User: Which surface of the YheU family protein from a Gammaproteobacteria bacterium does this antibody Fv cover?

Target: MKIHHDQISVEALQGLIEAHVLREGTDYGETEHSFEDKCDAVRAQLSQGLAIIWFDAENEVAMIVPAP

Starting binder: VH: QVQLVQSGAEVKKPGSSVKVSCKASGYPVINSVAHWVRQAPGQGLEWIGWILLGGGKTEYNEKFKGKATITADESTNTAYMELSSLRSEDTAVYYCARVPLLGNVMYWGQGTLVTVSS VL: DIQMTQSPSTLSASVGDRVTITCRSSQSIYESILYSNYEWYQQKPGKAPKLLIYKLSTLQSGVPARFSGSGSGTEFTLTISSLQPDDFATYYCFQRGSKHSTFGQGTKVEVK

This is the structural model for those sequences.
């Protein structure tokens, strides 16, 4: 199911964002932008509705995905 | 009903270590967060650190790096904090506090008194 | 790291008084709102802290409506509109962050 990022604890949201950045960023290895800058960009995407959080209640797994 | 139960009071000698437990029941484990907070007698609240259950991510107050170690056992929904090289100024009540994945409300344990005396 | 300065340290008041407690953050409240949950706690001797306000201004379930929270710039405040006998306690602000978290030093509200 889809949940709003404001409904998640700030600590857990940070963990989801970091996991998302690490998964996406490994394709290029090295970057000029800091890890923190990449995390801030994901937060901006969530704020803008360009990304959403998908929660699988059956498996208790949350992930960040592009908005439909 | 959410319930947090901490392990019982401890009396320790300087130089020893202590491990305090905090077991939660009545809500899901995954991506919940356990905070540890201390309060020395007559003093204010002091944040120690937290662990994200399910991923094991930790963050610490710089003051407690090398002093406190926060771990968790997801299978029992239990968080732990170990304090090493105990000194008399570590005498305090240690609280655990848990934040579920959903919501922004922190639930507090009853506190564990750790007394460090020779 | 965010630094928090809470004032006053002690506040003498009478039943019926309007009471305001302030925390000053080293960061702008709204620039950090996506990274932080700003909270207020009440604590009585021998008890765990009790949550009053979270997300800067949201009143926790079961907390009397005389409690309110607000913030702008680098400050956020707890207001008790009409102090009651049950409100004599110590109050803490808390910035619960995505990484690090910080309590204010506390404000003891005591009988005048």
């Amino acid at each position: 199911m889809k949940i709003h990022h404001d409904q998640i604890s700030v600590e857990a949201l940070q963990g989801l964002i970091e996991a998302h950045v690490l998964r996406e960023g490994t394709d290029y290895g090295e970057t000029e932008h800091s890890f923190e800058d990449k995390c801030d960009a994901v937060r901006a995407q969530l704020s803008q509705g360009l990304a959403i959080i998908w929660f699988d209640a059956e498996n208790e797994v949350a992930m960040i995905v592009p908005a439909p | 009903q959410v319930q947090l139960v901490q392990s019982g009071a401890e009396v320790k000698k300087p130089g020893s270590s202590v491990k305090v437990s905090c077991k939660a029941s009545g809500y899901p484990v995954i991506n919940s967060v356990a905070h540890w907070v201390r309060q020395a007698p007559g003093q204010g609240l002091e944040w120690i650190g937290w662990i994200l259950l399910g991923g094991g991510k930790t963050e610490y107050n710089e003051k407690f790096k090398g002093k406190a170690t926060i771990t968790a056992d997801e299978s029992t929904n239990t968080a732990y904090m170990e304090l090493s090289s105990l000194r008399s100024e570590d005498t305090a009540v240690y609280y655990c506090a848990r934040v579920p994945l959903l919501g922004n409300v922190m639930y507090w344990g009853q506190g564990t008194l750790v007394t460090v005396s020779s | 790291d965010i630094q928090m300065t809470q004032s006053p340290s002690t506040l003498s008041a009478s039943v019926g008084d309007r009471v305001t407690i302030t925390c000053r953050s080293s960061q702008s409240i709204y620039e950090s709102i996506l990274y932080s949950n700003y909270e207020w706690y009440q604590q009585k001797p021998g008890k765990a802290p009790k949550l009053l306000i979270y997300k800067l201004s949201t009143l926790q379930s079961g907390v009397p409506a005389r409690f309110s929270g607000s913030g702008s710039g680098t400050e956020f405040t707890l207001t008790i509109s009409s102090l009651q006998p049950d409100d004599f306690a110590t109050y803490y602000c808390f910035q619960r962050g995505s990484k690090h978290s910080t309590f204010g030093q506390g404000t003891k509200v005591e009988v005048k």

Reply: Mainly the largely helical stretch from H5 to E18, the helix around R43, and strand residues near F55. Structures and outcomes here come from computational prediction, not an assay. HC and LC mark the binder's heavy and light chains, each numbered sequentially; unprefixed residues are the target's.

User: The first trial makes HC I30→V, HC L52→R and HC K57→H. The originals respectively graze E60, touch A12 and salt-bridge E18. How does recognition change?

Reply: Predicted recognition worsens, so the start remains the baseline. HC V30 meets E60 and HC R52 hydrogen-bonds to E11's backbone, apparently without offsetting the lost A12 packing and E18 bridge.

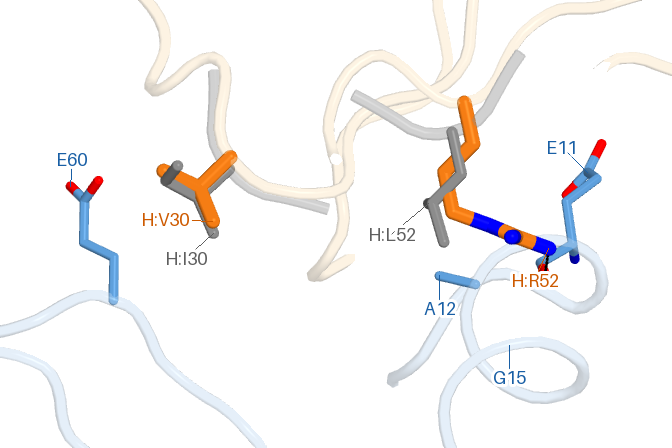
HC L52→R and HC I30→V near E11, A12 and E60, with old side chains gray, new ones orange and target residues blue. Dashes in these pictures mark polar contacts in a single prediction; a bond that most other predictions lack is treated as absent in the text.

User: Describe binding with HC L101→F, LC S98→R and LC K99→R. The leucine contacts I8, S9 and F55, the serine touches Q14, and the lysine brushes Q14 and E18.

Reply: Modelled binding is tighter, and this becomes the baseline. HC F101 additionally reaches A12, L16 and A62, LC R98 adds R43 despite their like charges, and LC R99 salt-bridges E18. Fuller hydrophobic packing and charge pairing may both contribute.

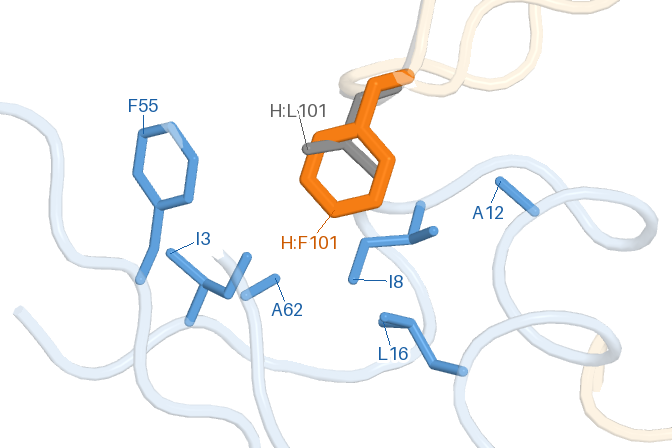
HC L101→F among I8, A12, L16, F55 and A62.

User: What happens to affinity with LC L34→T, LC G97→E and LC R98→K? The leucine lies against H5, R43, L46 and S47, the glycine skims V10 and E11, and the arginine meets Q14 and R43.

Reply: Predicted affinity falls. LC T34 only grazes the target, while LC E97 and LC K98 find no lasting partner, suggesting a cost to uncovering the R43 helix.

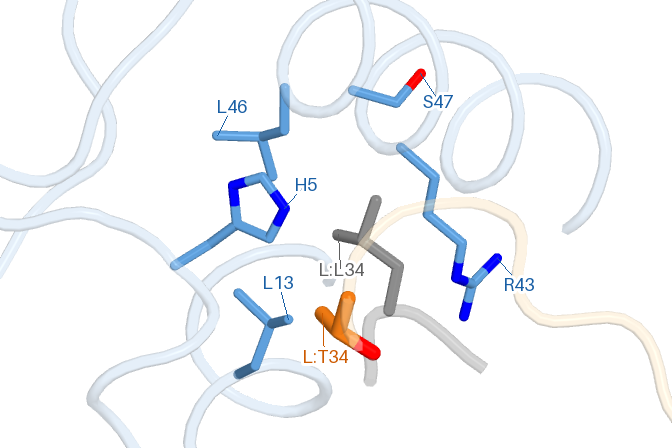
LC L34→T beside H5, R43 and L46.

User: Is HC G103→L with LC L34→V and LC R98→D a downgrade? The glycine makes backbone hydrogen bonds with Q7 and S9; the others both touch R43.

Reply: Yes, a large predicted downgrade. No reliable bound structure emerges, so contacts cannot explain it.

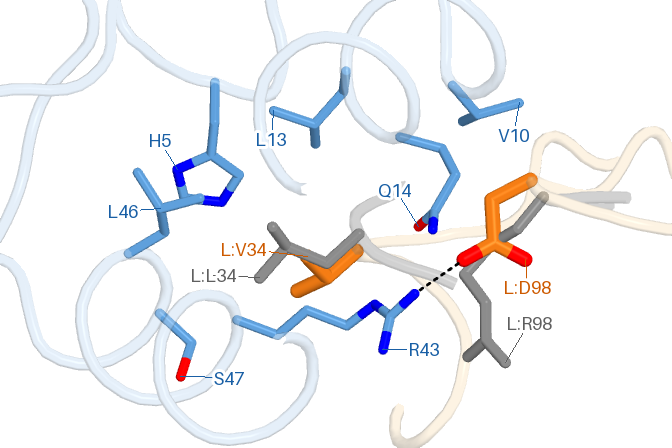
LC R98→D and LC L34→V with Q14, R43 and L46.

User: How do HC G103→S, LC R98→V and LC R99→K alter recognition? The glycine bonds to Q7 and S9, and the arginines engage Q14, R43 and E18.

Reply: Predicted recognition is essentially unchanged, and the baseline stays. HC S103 keeps the backbone bonds and LC V98 touches Q14. The E18 bridge from LC 99 disappears, so it seems dispensable here.

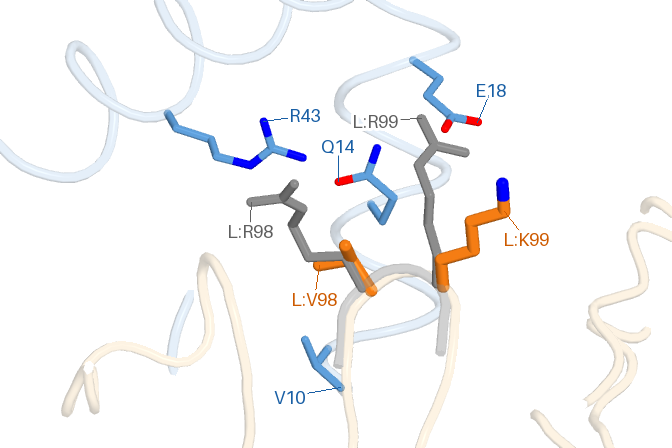
LC R98→V and LC R99→K near Q14, E18 and R43.

User: Describe binding with LC S32→T, LC N37→S and LC R96→K. The originals respectively brush H5, brush V10 and salt-bridge E11.

Reply: Computed binding is much weaker. LC K96 still bridges E11 and LC S37 meets V10, but LC T32 sits clear and LC I33 loses H5 and D6. Charge alone may not substitute for arginine's shape, though that replacement is not isolated.

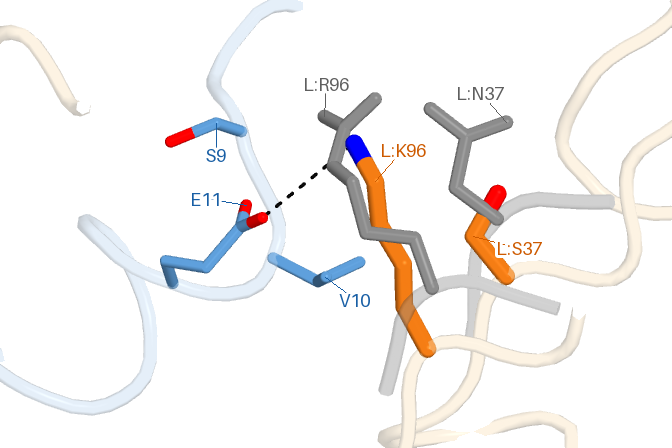
LC R96→K and LC N37→S beside V10 and E11.

User: What happens to affinity with HC F101→H, HC G103→P and LC N37→D? The phenylalanine covers the patch around I8, the glycine bonds to Q7 and S9, and the asparagine skims V10.

Reply: Affinity is predicted to fall. LC D37 still skims V10, but HC H101 retains only I8 and F55, and HC P103 loses the backbone bonds. Histidine's polarity and proline's missing amide hydrogen are plausible causes.

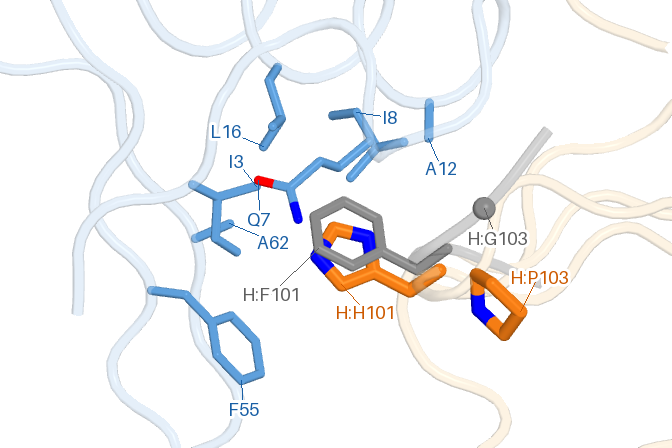
HC F101→H and HC G103→P near Q7, I8 and F55.

User: Is HC I30→V with HC L102→V and LC I33→H a downgrade? The HC residues touch E60 and I3 respectively, and LC I33 touches H5 and D6.

Reply: No, a predicted upgrade, and the new baseline. Both valines make only light contact and LC H33 keeps D6. Elsewhere, HC K57 settles against E18 and LC L34 gains a backbone hydrogen bond to R43, while HC G103 loses its S9 bond. The benefit may be indirect.

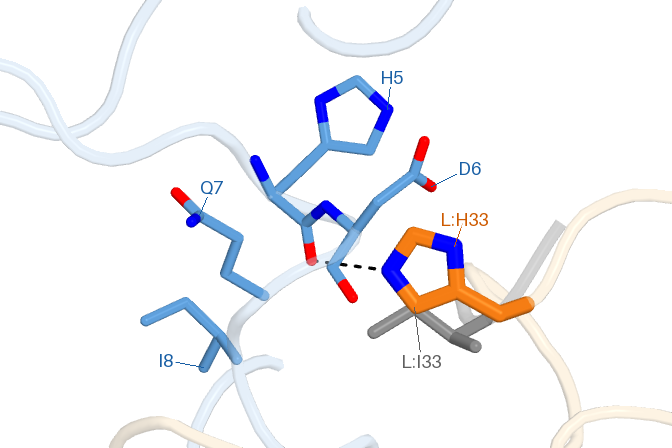
LC I33→H beside H5 and D6.

User: How do LC H33→I, LC L34→G and LC Y35→K alter recognition? The histidine touches D6; the others rest against the R43 helix.

Reply: Modelled recognition stays level, leaving the baseline in place. LC G34 and LC K35 hardly engage, but LC I33 takes over H5, R43 and L46, probably compensating for the leucine.

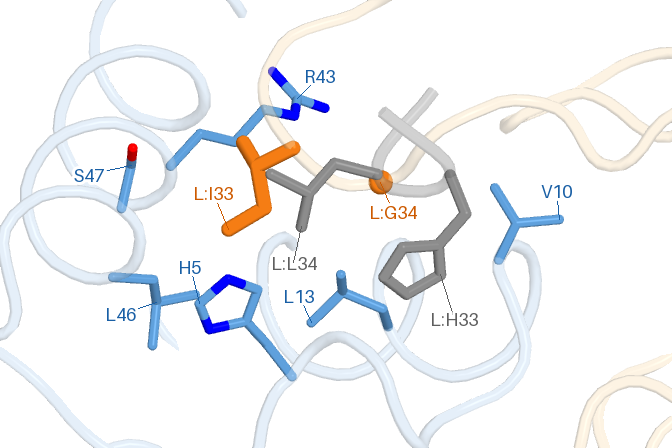
LC H33→I and LC L34→G near H5, R43 and L46, with the old binder overlaid on the new pose.

User: Describe binding with HC H35→A, LC L34→I and LC R96→K. The histidine hydrogen-bonds to E11, the arginine salt-bridges it, and the leucine covers H5 and the R43 helix.

Reply: Expected binding is far weaker, with no dependable pose to inspect. Disturbing E11's polar partners is one possible reason.

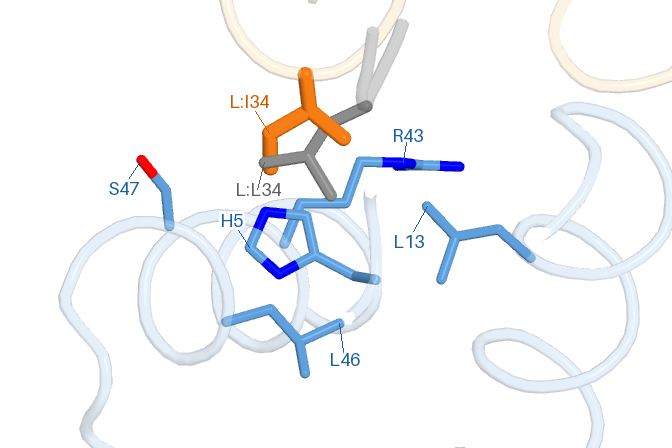
LC L34→I with H5, R43 and L46.

User: What happens to affinity with HC V99→T, HC G103→P and LC H33→E? The originals contact S9, Q7 and D6 respectively.

Reply: Computed affinity falls. HC T99 only brushes S9, HC P103 loses the Q7 backbone bond, and LC E33 approaches the similarly negative D6. Repulsion and lost bonding probably combine.

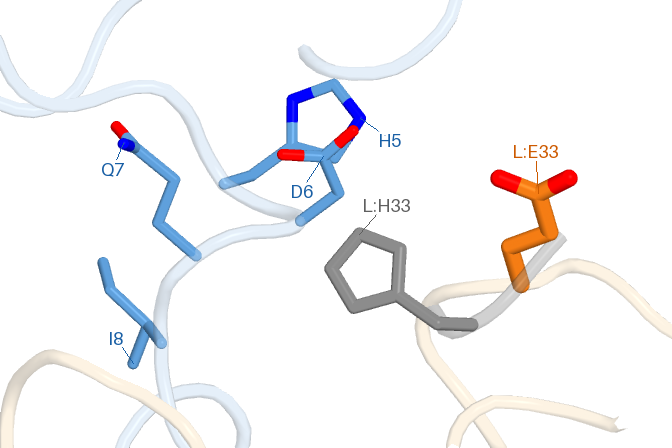
LC H33→E beside H5 and D6.

User: Is HC P100→Q with HC F101→Y and LC R96→Q a downgrade? The originals respectively graze S9, cover the I8 patch and bridge E11.

Reply: Yes, a severe one in the prediction. The pose is too uncertain to interpret, though glutamine cannot supply a positive charge for E11.

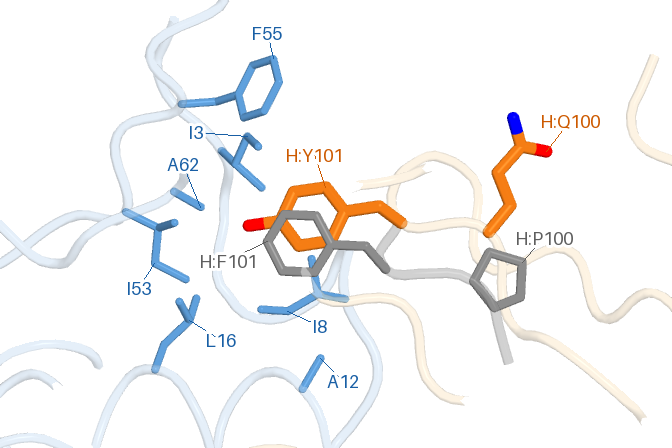
HC F101→Y and HC P100→Q with I8, L16 and F55.

User: How do HC V33→T, HC F101→P and LC S36→T alter recognition? The originals touch E11, the I8 patch and, faintly, V10.

Reply: Predicted recognition worsens sharply. HC T33 keeps E11 and LC T36 has no stable contact. HC P101 retains a backbone bond with S9 but loses the hydrophobic packing, the likeliest cost.

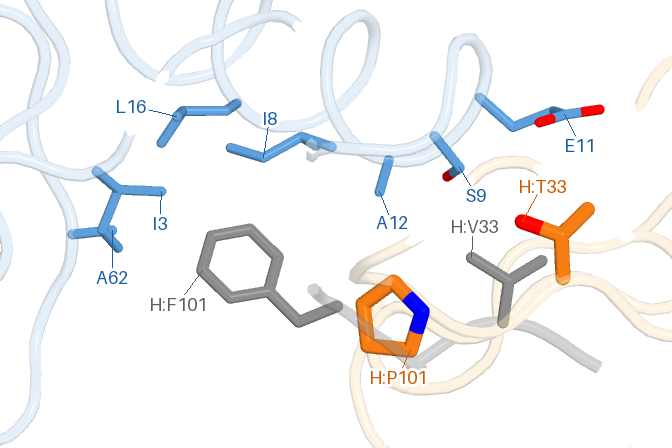
HC F101→P and HC V33→T near I8, S9 and E11.

User: Describe binding with HC N31→M, HC K57→L and LC L34→F. The asparagine skims A12 and A62, the lysine bridges E18, and the leucine covers H5 and the R43 helix.

Reply: Modelled binding roughly matches the baseline, which stays. HC M31 reaches L16, and LC F34 adds L13 and I17 while giving up S47. This packing may balance the bridge that HC L57 cannot make.

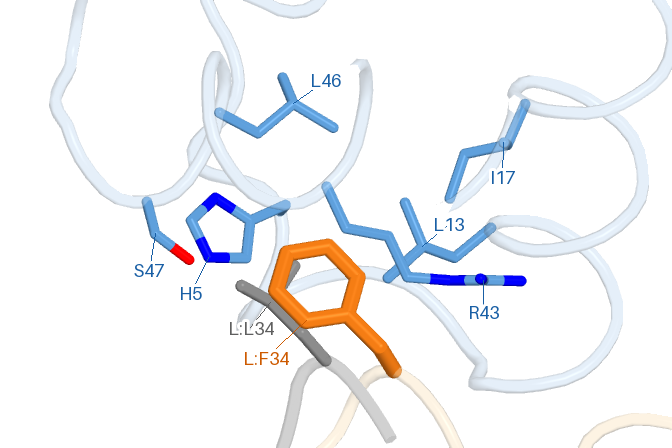
LC L34→F among L13, I17, R43 and L46.

User: What happens to affinity with HC F101→T, LC Y35→R and LC G97→A? The originals respectively cover the I8 patch, touch R43, and skim V10 and E11.

Reply: Predicted affinity falls steeply. Threonine may be too small for the patch, but no trustworthy pose is available to check.

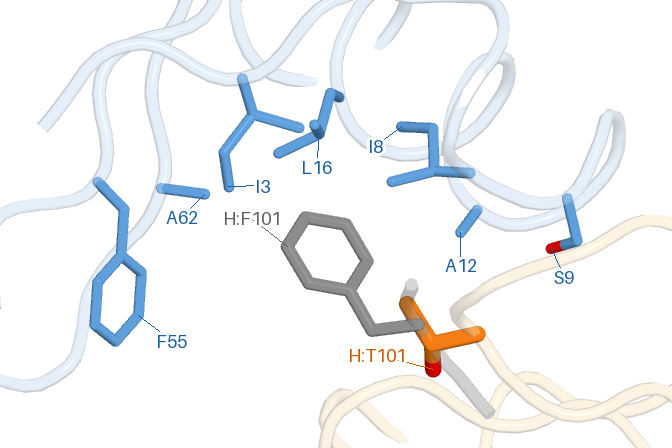
HC F101→T with I8, L16 and F55.

User: Is HC W50→F with HC L52→F and HC F101→Y a downgrade? The originals meet E11, A12 and the I8 patch respectively.

Reply: Yes, a large computed downgrade. HC F50 keeps E11 and HC F52 adds G15 and L16, but HC Y101 holds only I8 and A62. Its hydroxyl may suit this nonpolar patch poorly, though the other replacements could contribute.

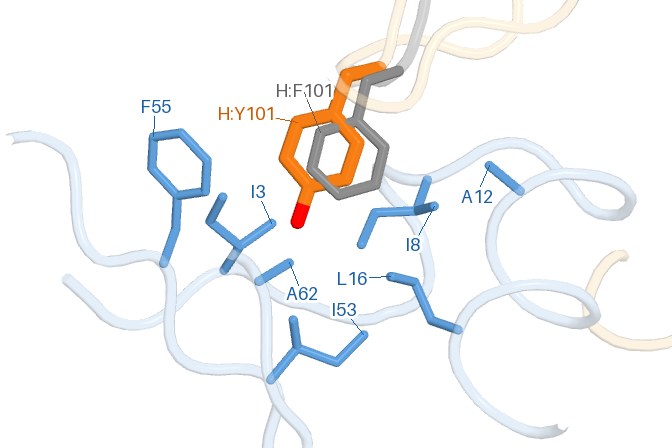
HC F101→Y near I8, F55 and A62.

User: How do HC V99→I, HC G103→A and LC L34→F alter recognition? The originals contact S9, Q7 and the R43 helix respectively.

Reply: Predicted recognition is about the same, so the baseline stands. HC I99 keeps S9 and LC F34 again reaches L13 and I17. HC A103 bonds to the Q7 and S9 backbone, perhaps offsetting the S9 bond that HC F101 loses.

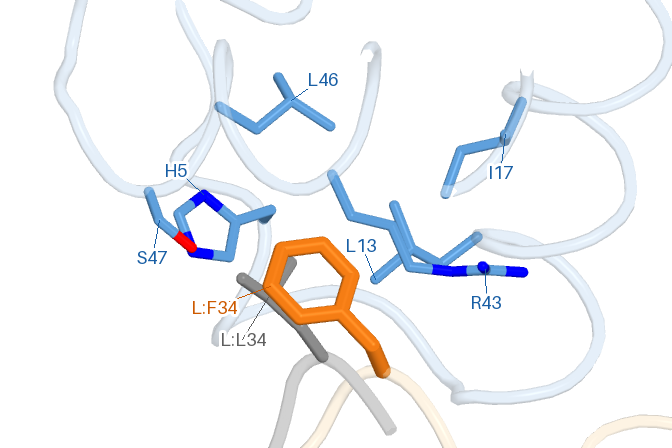
LC L34→F beside H5, L13 and I17.

User: Describe binding with LC Y35→F, LC R98→Y and LC R99→F. The tyrosine touches R43. In this baseline, LC R98 meets Q14 and R43 and bridges E36 and D40, while LC R99 bridges E18 and E36.

Reply: Binding is predicted to be far weaker. LC F35 keeps R43 and LC Y98 keeps Q14, but LC F99 merely grazes E18 and those bridges vanish. Since valine and lysine are tolerated at LC 98 and LC 99 in an earlier trial, aromatic bulk may matter alongside lost charge.

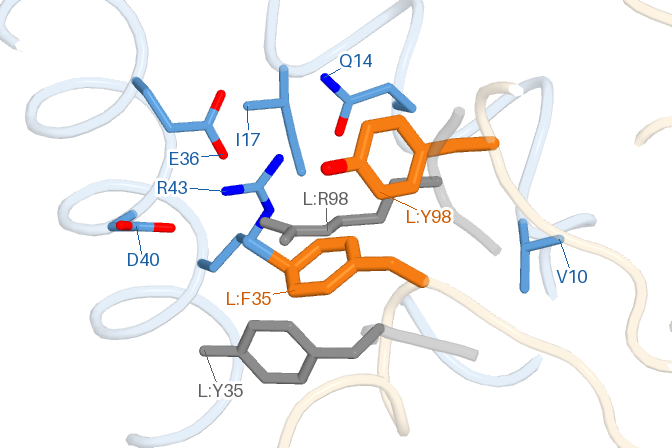
LC R98→Y and LC Y35→F near Q14, E36, D40 and R43.

User: Which design is best overall?

Reply: The baseline carrying HC I30→V, HC L101→F, HC L102→V, LC I33→H, LC S98→R and LC K99→R. It is predicted to bind better than the start, with moderate confidence in its interface.

Final binder: VH: QVQLVQSGAEVKKPGSSVKVSCKASGYPVVNSVAHWVRQAPGQGLEWIGWILLGGGKTEYNEKFKGKATITADESTNTAYMELSSLRSEDTAVYYCARVPFVGNVMYWGQGTLVTVSS VL: DIQMTQSPSTLSASVGDRVTITCRSSQSIYESHLYSNYEWYQQKPGKAPKLLIYKLSTLQSGVPARFSGSGSGTEFTLTISSLQPDDFATYYCFQRGRRHSTFGQGTKVEVK

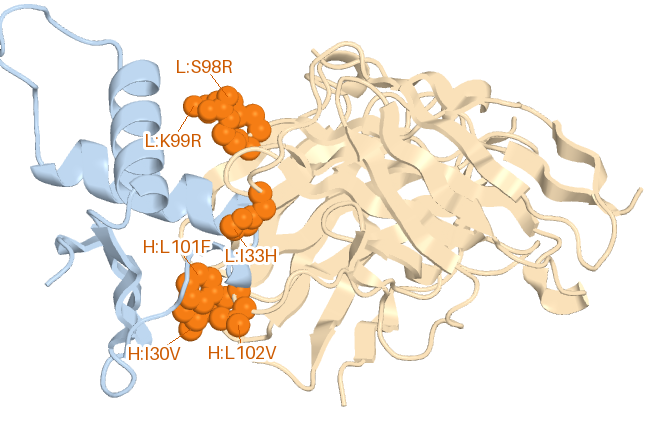
The final complex, target pale blue and binder pale orange, with side chains that differ from the start as orange spheres.

User: What does this target want from a binder?

Reply: The replacements come in groups, so individual preferences are inferences. The predictions favor phenylalanine at HC 101 against I8, A12, L16, F55 and A62, with HC H35 and LC R96 pairing with E11. They favor glycine, alanine or serine at HC 103 for backbone bonding, and hydrophobic cover for H5, R43 and L46 from leucine or phenylalanine at LC 34, or from a neighbouring isoleucine. Arginines at LC 98 and LC 99 suit the acidic E18, E36 and D40 without appearing essential.

The predictions disfavor polar side chains or proline at HC 101, proline or leucine at HC 103, replacing LC R96, an acid beside D6, and paired aromatics at LC 98 and LC 99.